User: How does a nanobody grip a small helical protein whose surface mixes greasy side chains with acids, bases and amides? The target is mitochondrial Cx9C motif-containing protein 4 from leotiomyceta.

Target sequence: MVSRANTSAWNAADSPQGVKDDLKTDPPCHSRACAIQDCLQKSNYSEDKCRSQVDALYECCNEFYKQNGDSASTVSCPKVSLLRLKMKQRAQGL

Starting nanobody: EVQLVESGGGLVQPGGSLTLSCAASGSTDDILTMAWYRQAPGKKRELVAGILLNGLTSYMDSVKGRFTISRDNAKNSVYLQMNSLRAEDTAVYYCAAGILLGRGYSVRYWGQGTLVTVSS

Modelled complex:
């Protein structure tokens, strides 16, 4: 029982699924959108929460557009232009 | 910027129903959530229901089964159908829109509120 706790905080998903698995859902990236909703509900929509879950969605959405082109869409993802703006802002700490 | 305008509040008997509407206008592309909050006199504002950009919904426990949040993307509108109303549901109801900022989720835009009174 000791040393089992790994304090990895970079996604809230209970599954070991990576981006590849999350691109295969219908719609693509659905599980990461669900993780955001779970986080928001548990935190009662508190300010400054759920950053990691949103980052995980953006990662999945970025890969979705890389594989399917900028004209593709999924209801789980923002438009590619907004995604790129948000990822740029977040890389700058915004 | 985004403007949110609520409507549909009023006086209703216990057990009755009301539908609240919230129309969003302006630069709505980066909105992650639409939500309804309420605040009764002397109480803290509390989240009632929320809807994520992909349609996933959430509800506070006391309204589950009685309230339904929904969205009409063509009209940029969100609705709260309130059934089986109780005196404890009396409050000013606020529409809210949340976005993602560098620190995380933030409620960025608020409506002015619409009063719901449940009384015989």
């Amino acid at each position: 029982m000791v040393s089992r706790a790994n304090t990895s905080a970079w996604n809230a998903a209970d599954s070991p699924q990576g981006v590849k698995d999350d691109l295969k859902t219908d719609p693509p990236c659905h599980s990461r959108a669900c993780a955001i909703q779970d986080c928001l509900q548990k935190s009662n929509y508190s300010e400054d929460k759920c950053r990691s879950q949103v980052d995980a969605l953006y990662e999945c959405c970025n890969e979705f557009y890389k594989q399917n082109g900028d004209s593709a869409s999924t209801v789980s993802c923002p438009k590619v232009s907004l995604l790129r703006l948000k990822m740029k802002q977040r890389a700058q700490g915004l | 910027e985004v403007q949110l305008v609520e409507s549909g509040g009023g006086l209703v008997q216990p057990g009755g129903s009301l539908t609240l509407s919230c129309a969003a206008s302006g630069s709505t592309d980066d909105i992650l959530t639409m939500a309804w909050y309420r605040q009764a006199p002397g109480k803290k504002r509390e989240l009632v229901a929320g809807i994520l950009l992909n349609g996933l919904t959430s509800y506070m426990d006391s309204v589950k089964g009685r309230f339904t949040i929904s969205r009409d993307n063509a009209k940029n509108s969100v609705y709260l159908q309130m059934n089986s109303l109780r005196a404890e549901d009396t409050a000013v109801y606020y529409c809210a829109a949340g976005i993602l900022l560098g620190r995380g989720y933030s409620v960025r835009y608020w409506g002015q509120g619409t009063l719901v009174t449940v009384s015989s």

Advisor: It has to cover nonpolar surface while finding partners for the polar groups it buries. Every structure and binding outcome here is computed by a predictive model, not measured. Residues are numbered sequentially along each chain, with no antibody numbering scheme, and each variant edits the binder that is the running best.

User: What does L52S+L53V do to affinity for the target?

Advisor: It sharply reduces predicted affinity. In CDR2, L52 rests against target A33, I36 and Q37, while L53 only grazes target V75 and S76. The variant has no reliable pose. Losing the nonpolar bulk of L52 is a plausible cause, though the edits are not separated. The start remains the running best.

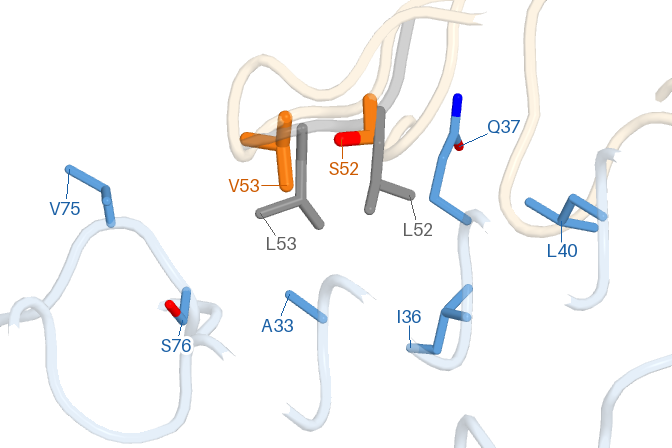
L52S+L53V laid onto the earlier pose near target A33, I36, Q37 and V75, with old side chains gray, new ones orange and target residues blue. Throughout, dashed lines are the polar contacts of just the one model drawn; only those that persist from model to model count as bonds in the text.

User: What would you expect G104S to do to binding strength?

Advisor: Probably weaken it, so glycine stays. G104 in CDR3 brushes target D48, K49 and R51, and with serine the binder's placement becomes uncertain. The loop may need glycine's small size or unusual backbone freedom.

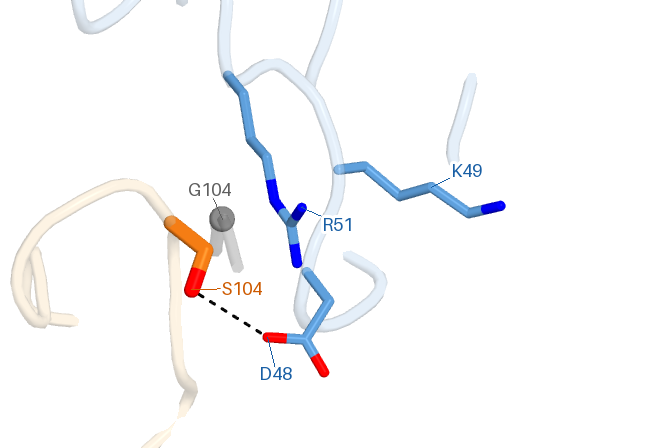
G104S beside target D48, K49 and R51.

User: Does L101R hurt or help binding?

Advisor: It is predicted to help, and joins the running best. Neither leucine nor arginine keeps a steady hold on the target from this CDR3 position, so the contacts do not explain the gain.

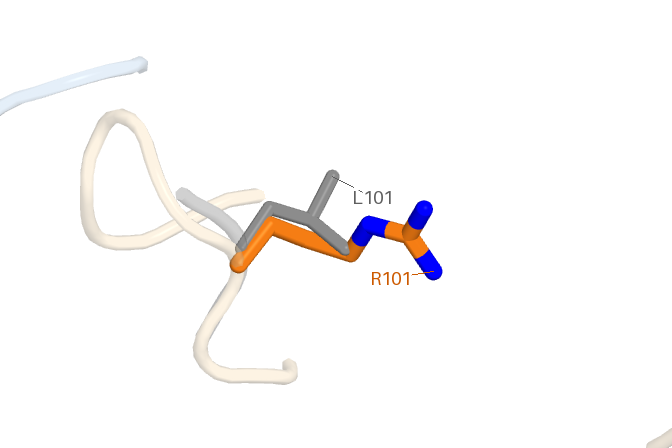
L101R, with no target residue near enough to draw.

User: What outcome would you anticipate from L56F+Y105L?

Advisor: A large decline in predicted binding, so neither is kept. L56 in CDR2 lies against target C34 and Q37, with a backbone hydrogen bond to the latter. Y105 in CDR3 covers target L40 and Y45 and bonds backbone to backbone with target D48 and K49. No dependable pose emerges afterward, and either edit could be responsible.

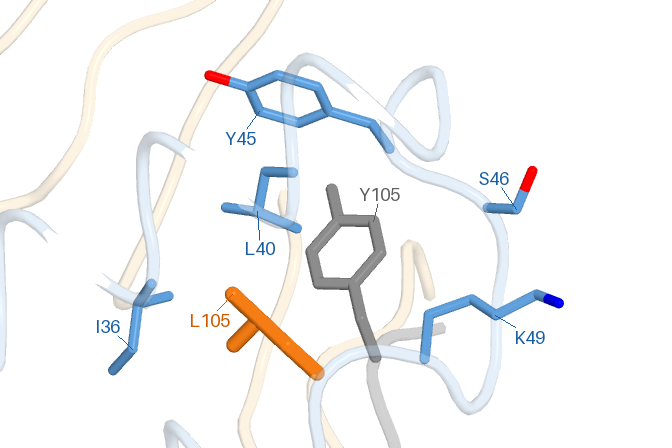
Y105L near target L40, Y45 and K49.

User: Does S58N+G102S make the association less stable?

Advisor: Yes, the modelled association is less stable, and both are dropped. In CDR2, N58 keeps serine's contact with target Q41 and hydrogen bond to target Y45. In CDR3, S102 trades glycine's backbone bond to target R51 for contacts with target Q89, R90 and L94. Binder D30 also loses its salt bridge to target K86, suggesting a wider shift that costs more than it gains.

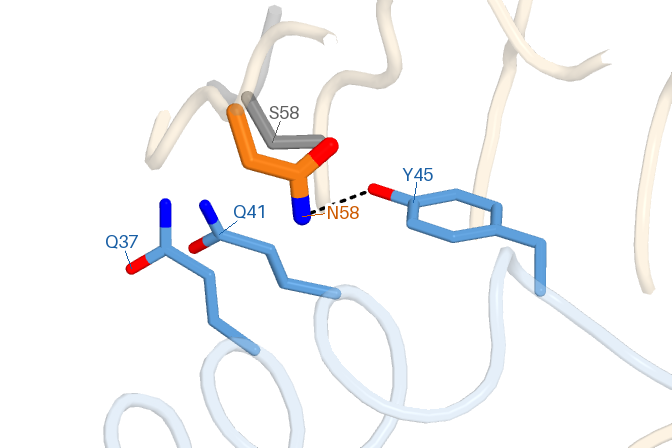
S58N with target Q37, Q41 and Y45.

User: What does R103H do to affinity?

Advisor: It leaves predicted affinity about the same, and arginine stays. Histidine at this CDR3 position still leans on target D48 but loses the salt bridge to it, which apparently contributes little.

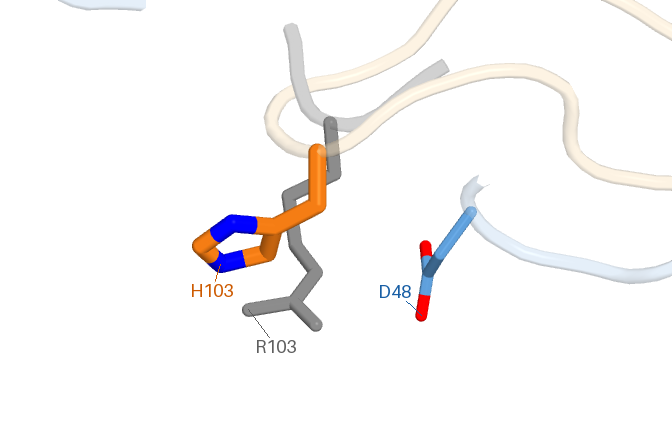
R103H beside target D48.

User: How would you expect N54T+Y105K to affect binding, if at all?

Advisor: It probably strengthens it, and becomes the running best. In CDR2, position 54 moves from target V75 to target A33 and S76. K105 gives up tyrosine's packing and backbone bonds, merely skimming target D48. Meanwhile binder L32 and T33 reach target E47, the threonine through a hydrogen bond. The benefit may come from this resettling, but neither edit can be credited alone.

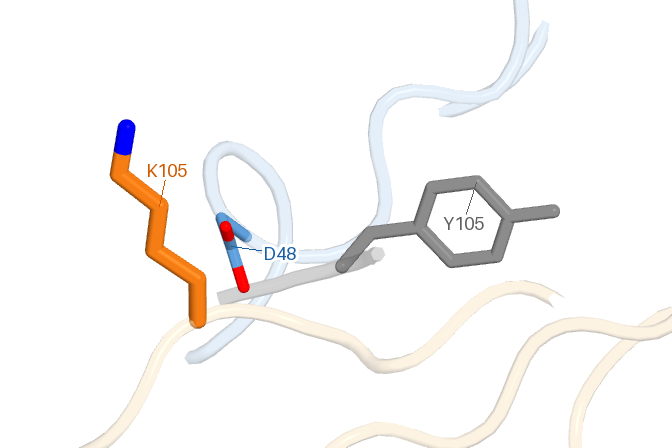
Y105K near target D48, with the old binder laid onto the new pose.

User: Say whether S106D hurts or helps.

Advisor: It hurts predicted binding, so serine stays. S106 in CDR3 makes a backbone hydrogen bond to target D48. Aspartate bonds to the backbone of target E47, but brings its negative charge close to both of those acids. Repulsion is the likely cost.

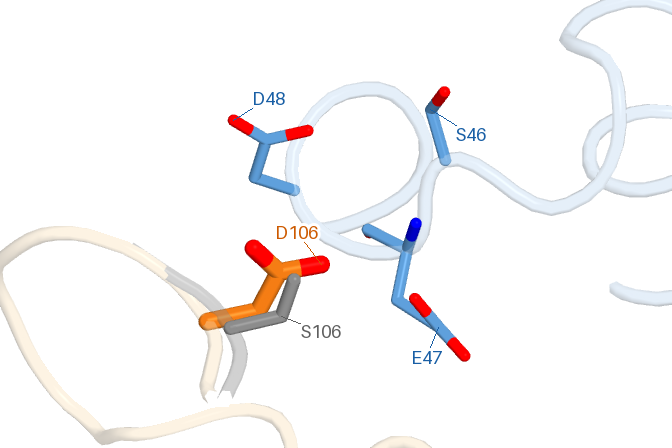
S106D beside target S46, E47 and D48.

User: If D30N+K105R went into the binder, what would you anticipate?

Advisor: A decline in modelled binding, so the pair is set aside. In CDR1, neutral N30 loses the salt bridge to target K86 and hardly reaches it. R105 skims target D48 just as lysine does. That points to the lost charge pair, although D30N is not tested alone.

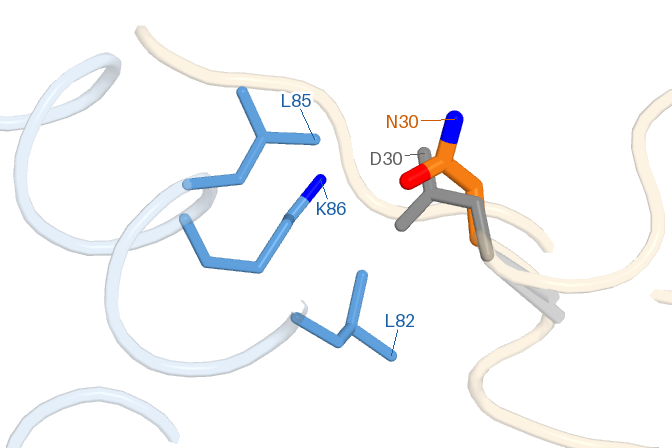
D30N with target L82, L85 and K86.

User: Is the complex less stable with T54R+L100V?

Advisor: Yes, it is predicted to be, and neither carries forward. L100 in CDR3 spans target E47, R51 and V54. The shorter valine reaches only the first, though its backbone bond to target K86 survives. R54 exchanges threonine's packing for hydrogen bonds to the backbone of target T74 and C77. Reduced packing at either position could explain the result.

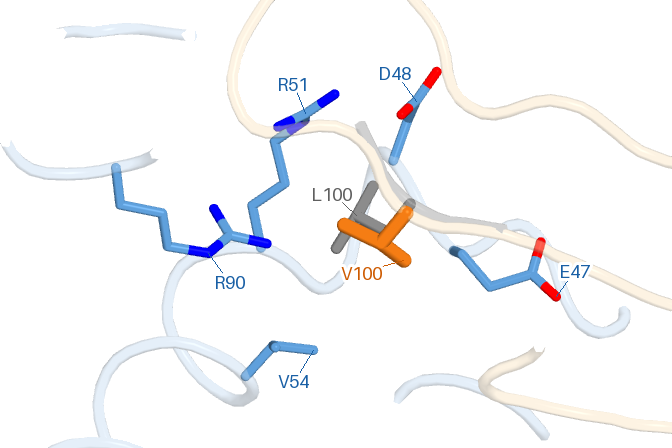
L100V among target E47, D48, R51 and V54.

User: What happens to affinity with Y59A+G98R?

Advisor: Predicted affinity falls steeply, and the running best stands. Y59 in CDR2 only grazes target Q41, as G98 in CDR3 does target E47. The variant cannot be placed with confidence. Arginine may lack room despite the nearby acid, but losing the tyrosine could also matter.

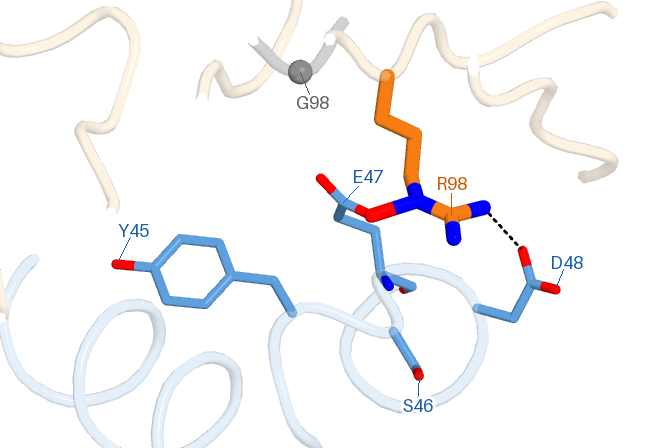
G98R near target Y45, S46, E47 and D48.

User: What should T54I+S106Y do to binding strength?

Advisor: Probably weaken it greatly, so both are discarded. T54 sits against target A33 and S76, and S106 bonds through its backbone to target D48. Both replacements are larger and less polar, but without a trustworthy pose, crowding is only a guess.

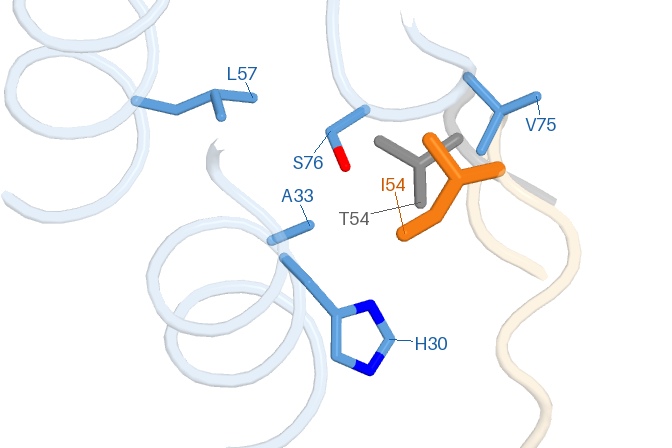
T54I near target H30, A33, V75 and S76.

User: Does L53K help or hurt?

Advisor: Neither, in the prediction, so leucine stays. L53 now just brushes target P78, and lysine instead brushes target L82. Swapping one marginal contact for another seems to matter little.

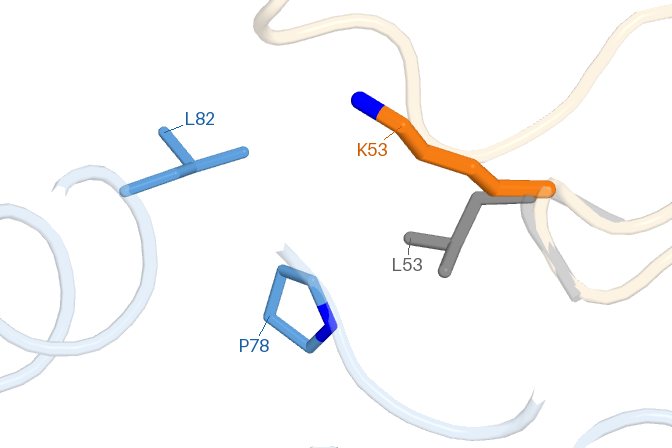
L53K with target P78 and L82.

User: What would you anticipate from S106R+R108K?

Advisor: An improvement in predicted binding, making this the running best. Where serine offers a backbone bond, R106 lies along target E47 and D48 and forms salt bridges with both. Nearby in CDR3, K108 preserves arginine's salt bridge to target E47 and hydrogen bond to the backbone of target Y45. Charge matching at 106 would fit the opposite result with aspartate, though the edit at 108 may contribute.

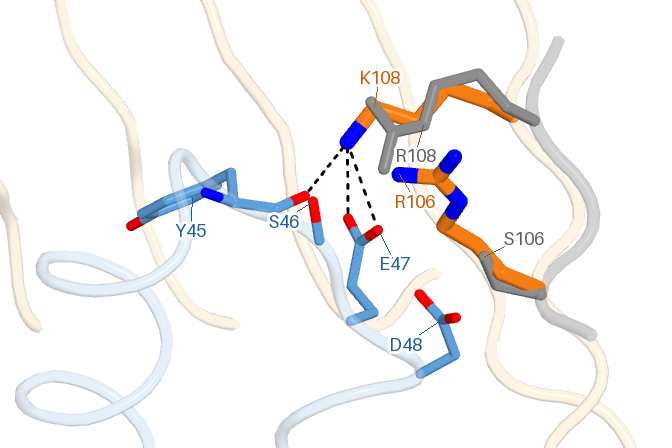
S106R+R108K beside target Y45, E47 and D48.

User: Does T33Y make the association less stable?

Advisor: Yes, far less stable as modelled, so threonine stays. T33 in CDR1 nestles against target L40, Y45 and E47 and hydrogen-bonds to that glutamate. Tyrosine yields no reliable pose. It also has a hydroxyl, but its ring is probably too large for the space.

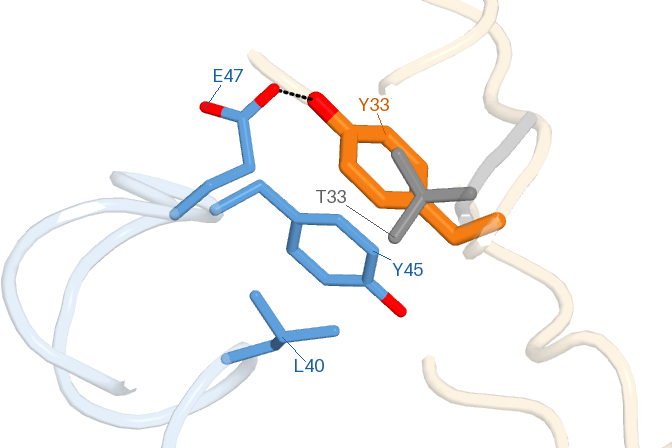
T33Y among target L40, Y45 and E47.

User: What does L53F do to affinity?

Advisor: It raises predicted affinity and enters the running best. Leucine only skirts target V75, S76 and P78, whereas phenylalanine settles against target L57, S76, C77 and P78. Its broad ring seems to fill a largely nonpolar patch that neither leucine nor lysine engages well. The gain comes even though binder R106 loses its salt bridge to target E47.

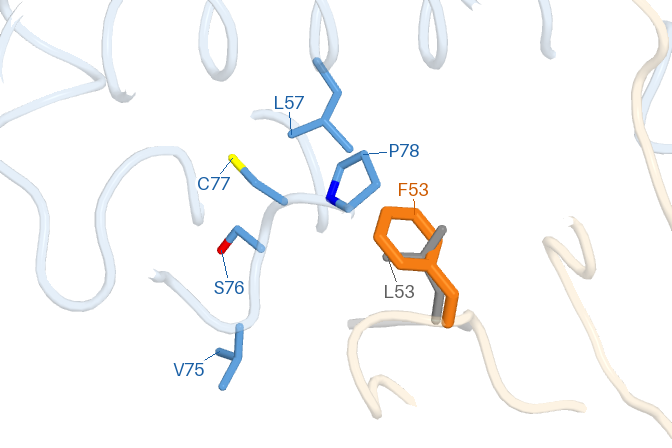
L53F with target L57, S76, C77 and P78.

User: What would you expect R103L to do to binding, if anything?

Advisor: Probably nothing much, and arginine is retained. R103 now rests on target L94 and bonds to it backbone to backbone. Leucine keeps the packing without the bond. Together with the histidine result, this suggests a tolerant position.

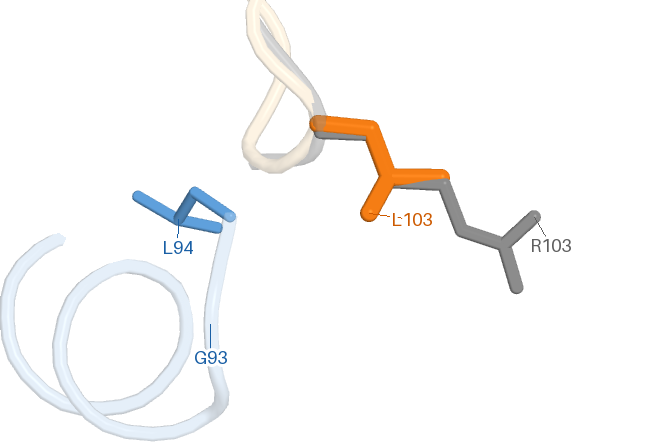
R103L beside target G93 and L94.

User: Say whether G50Y+Y59A hurts or helps.

Advisor: It hurts predicted binding badly, and neither edit is kept. G50 in CDR2 makes a backbone hydrogen bond to target Y45. Tyrosine instead presses against target Q37, L40 and Y45, while binder T33 and A35 lose their hold on that target tyrosine. A59 loses the faint contact with target Q41. The new ring may displace useful packing, but Y59A appears in two strongly disfavored variants and could share the blame.

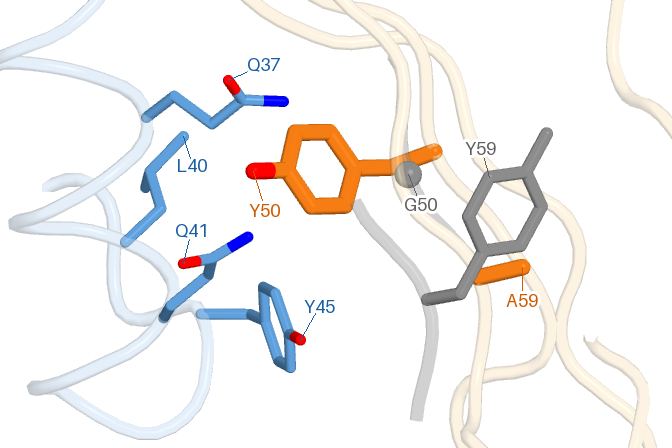
G50Y+Y59A near target Q37, L40, Q41 and Y45.

User: Which design is best overall?

Advisor: The one carrying L53F+N54T+L101R+Y105K+S106R+R108K. It is predicted to bind far better than the start, with a confidently modelled interface.

Final sequence: EVQLVESGGGLVQPGGSLTLSCAASGSTDDILTMAWYRQAPGKKRELVAGILFTGLTSYMDSVKGRFTISRDNAKNSVYLQMNSLRAEDTAVYYCAAGILRGRGKRVKYWGQGTLVTVSS

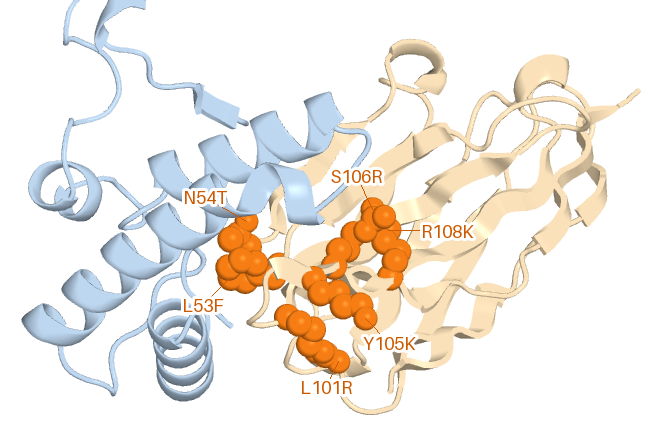
The whole final complex, with the target pale blue, the binder pale orange and side chains that differ from the start as orange spheres.

User: What does this target want from a binder?

Advisor: The predictions favor nonpolar packing from CDR2: an aromatic ring at 53 against target L57 and P78, with leucines at 52 and 56 along the target helix from A33 to Q37. In CDR3, they favor a leucine at 100 that reaches target R51 and V54. The evidence for those leucines comes from paired edits, so it is less direct.

Around that packing, they favor complementary charge, with an acid at binder 30 facing target K86 and bases at binder 106 and 108 facing target E47 and D48. Arginine is preferred to leucine at binder 101 for no evident reason, while binder 103 tolerates varied side chains.

They also favor leaving room for target Y45, which meets the binder's small T33, A35 and G50, and keeping glycine at binder 104. The things to avoid in the binder are an acid at 106, a bulky ring at 33 and, less certainly, large side chains at 50 or 98 and the loss of Y59.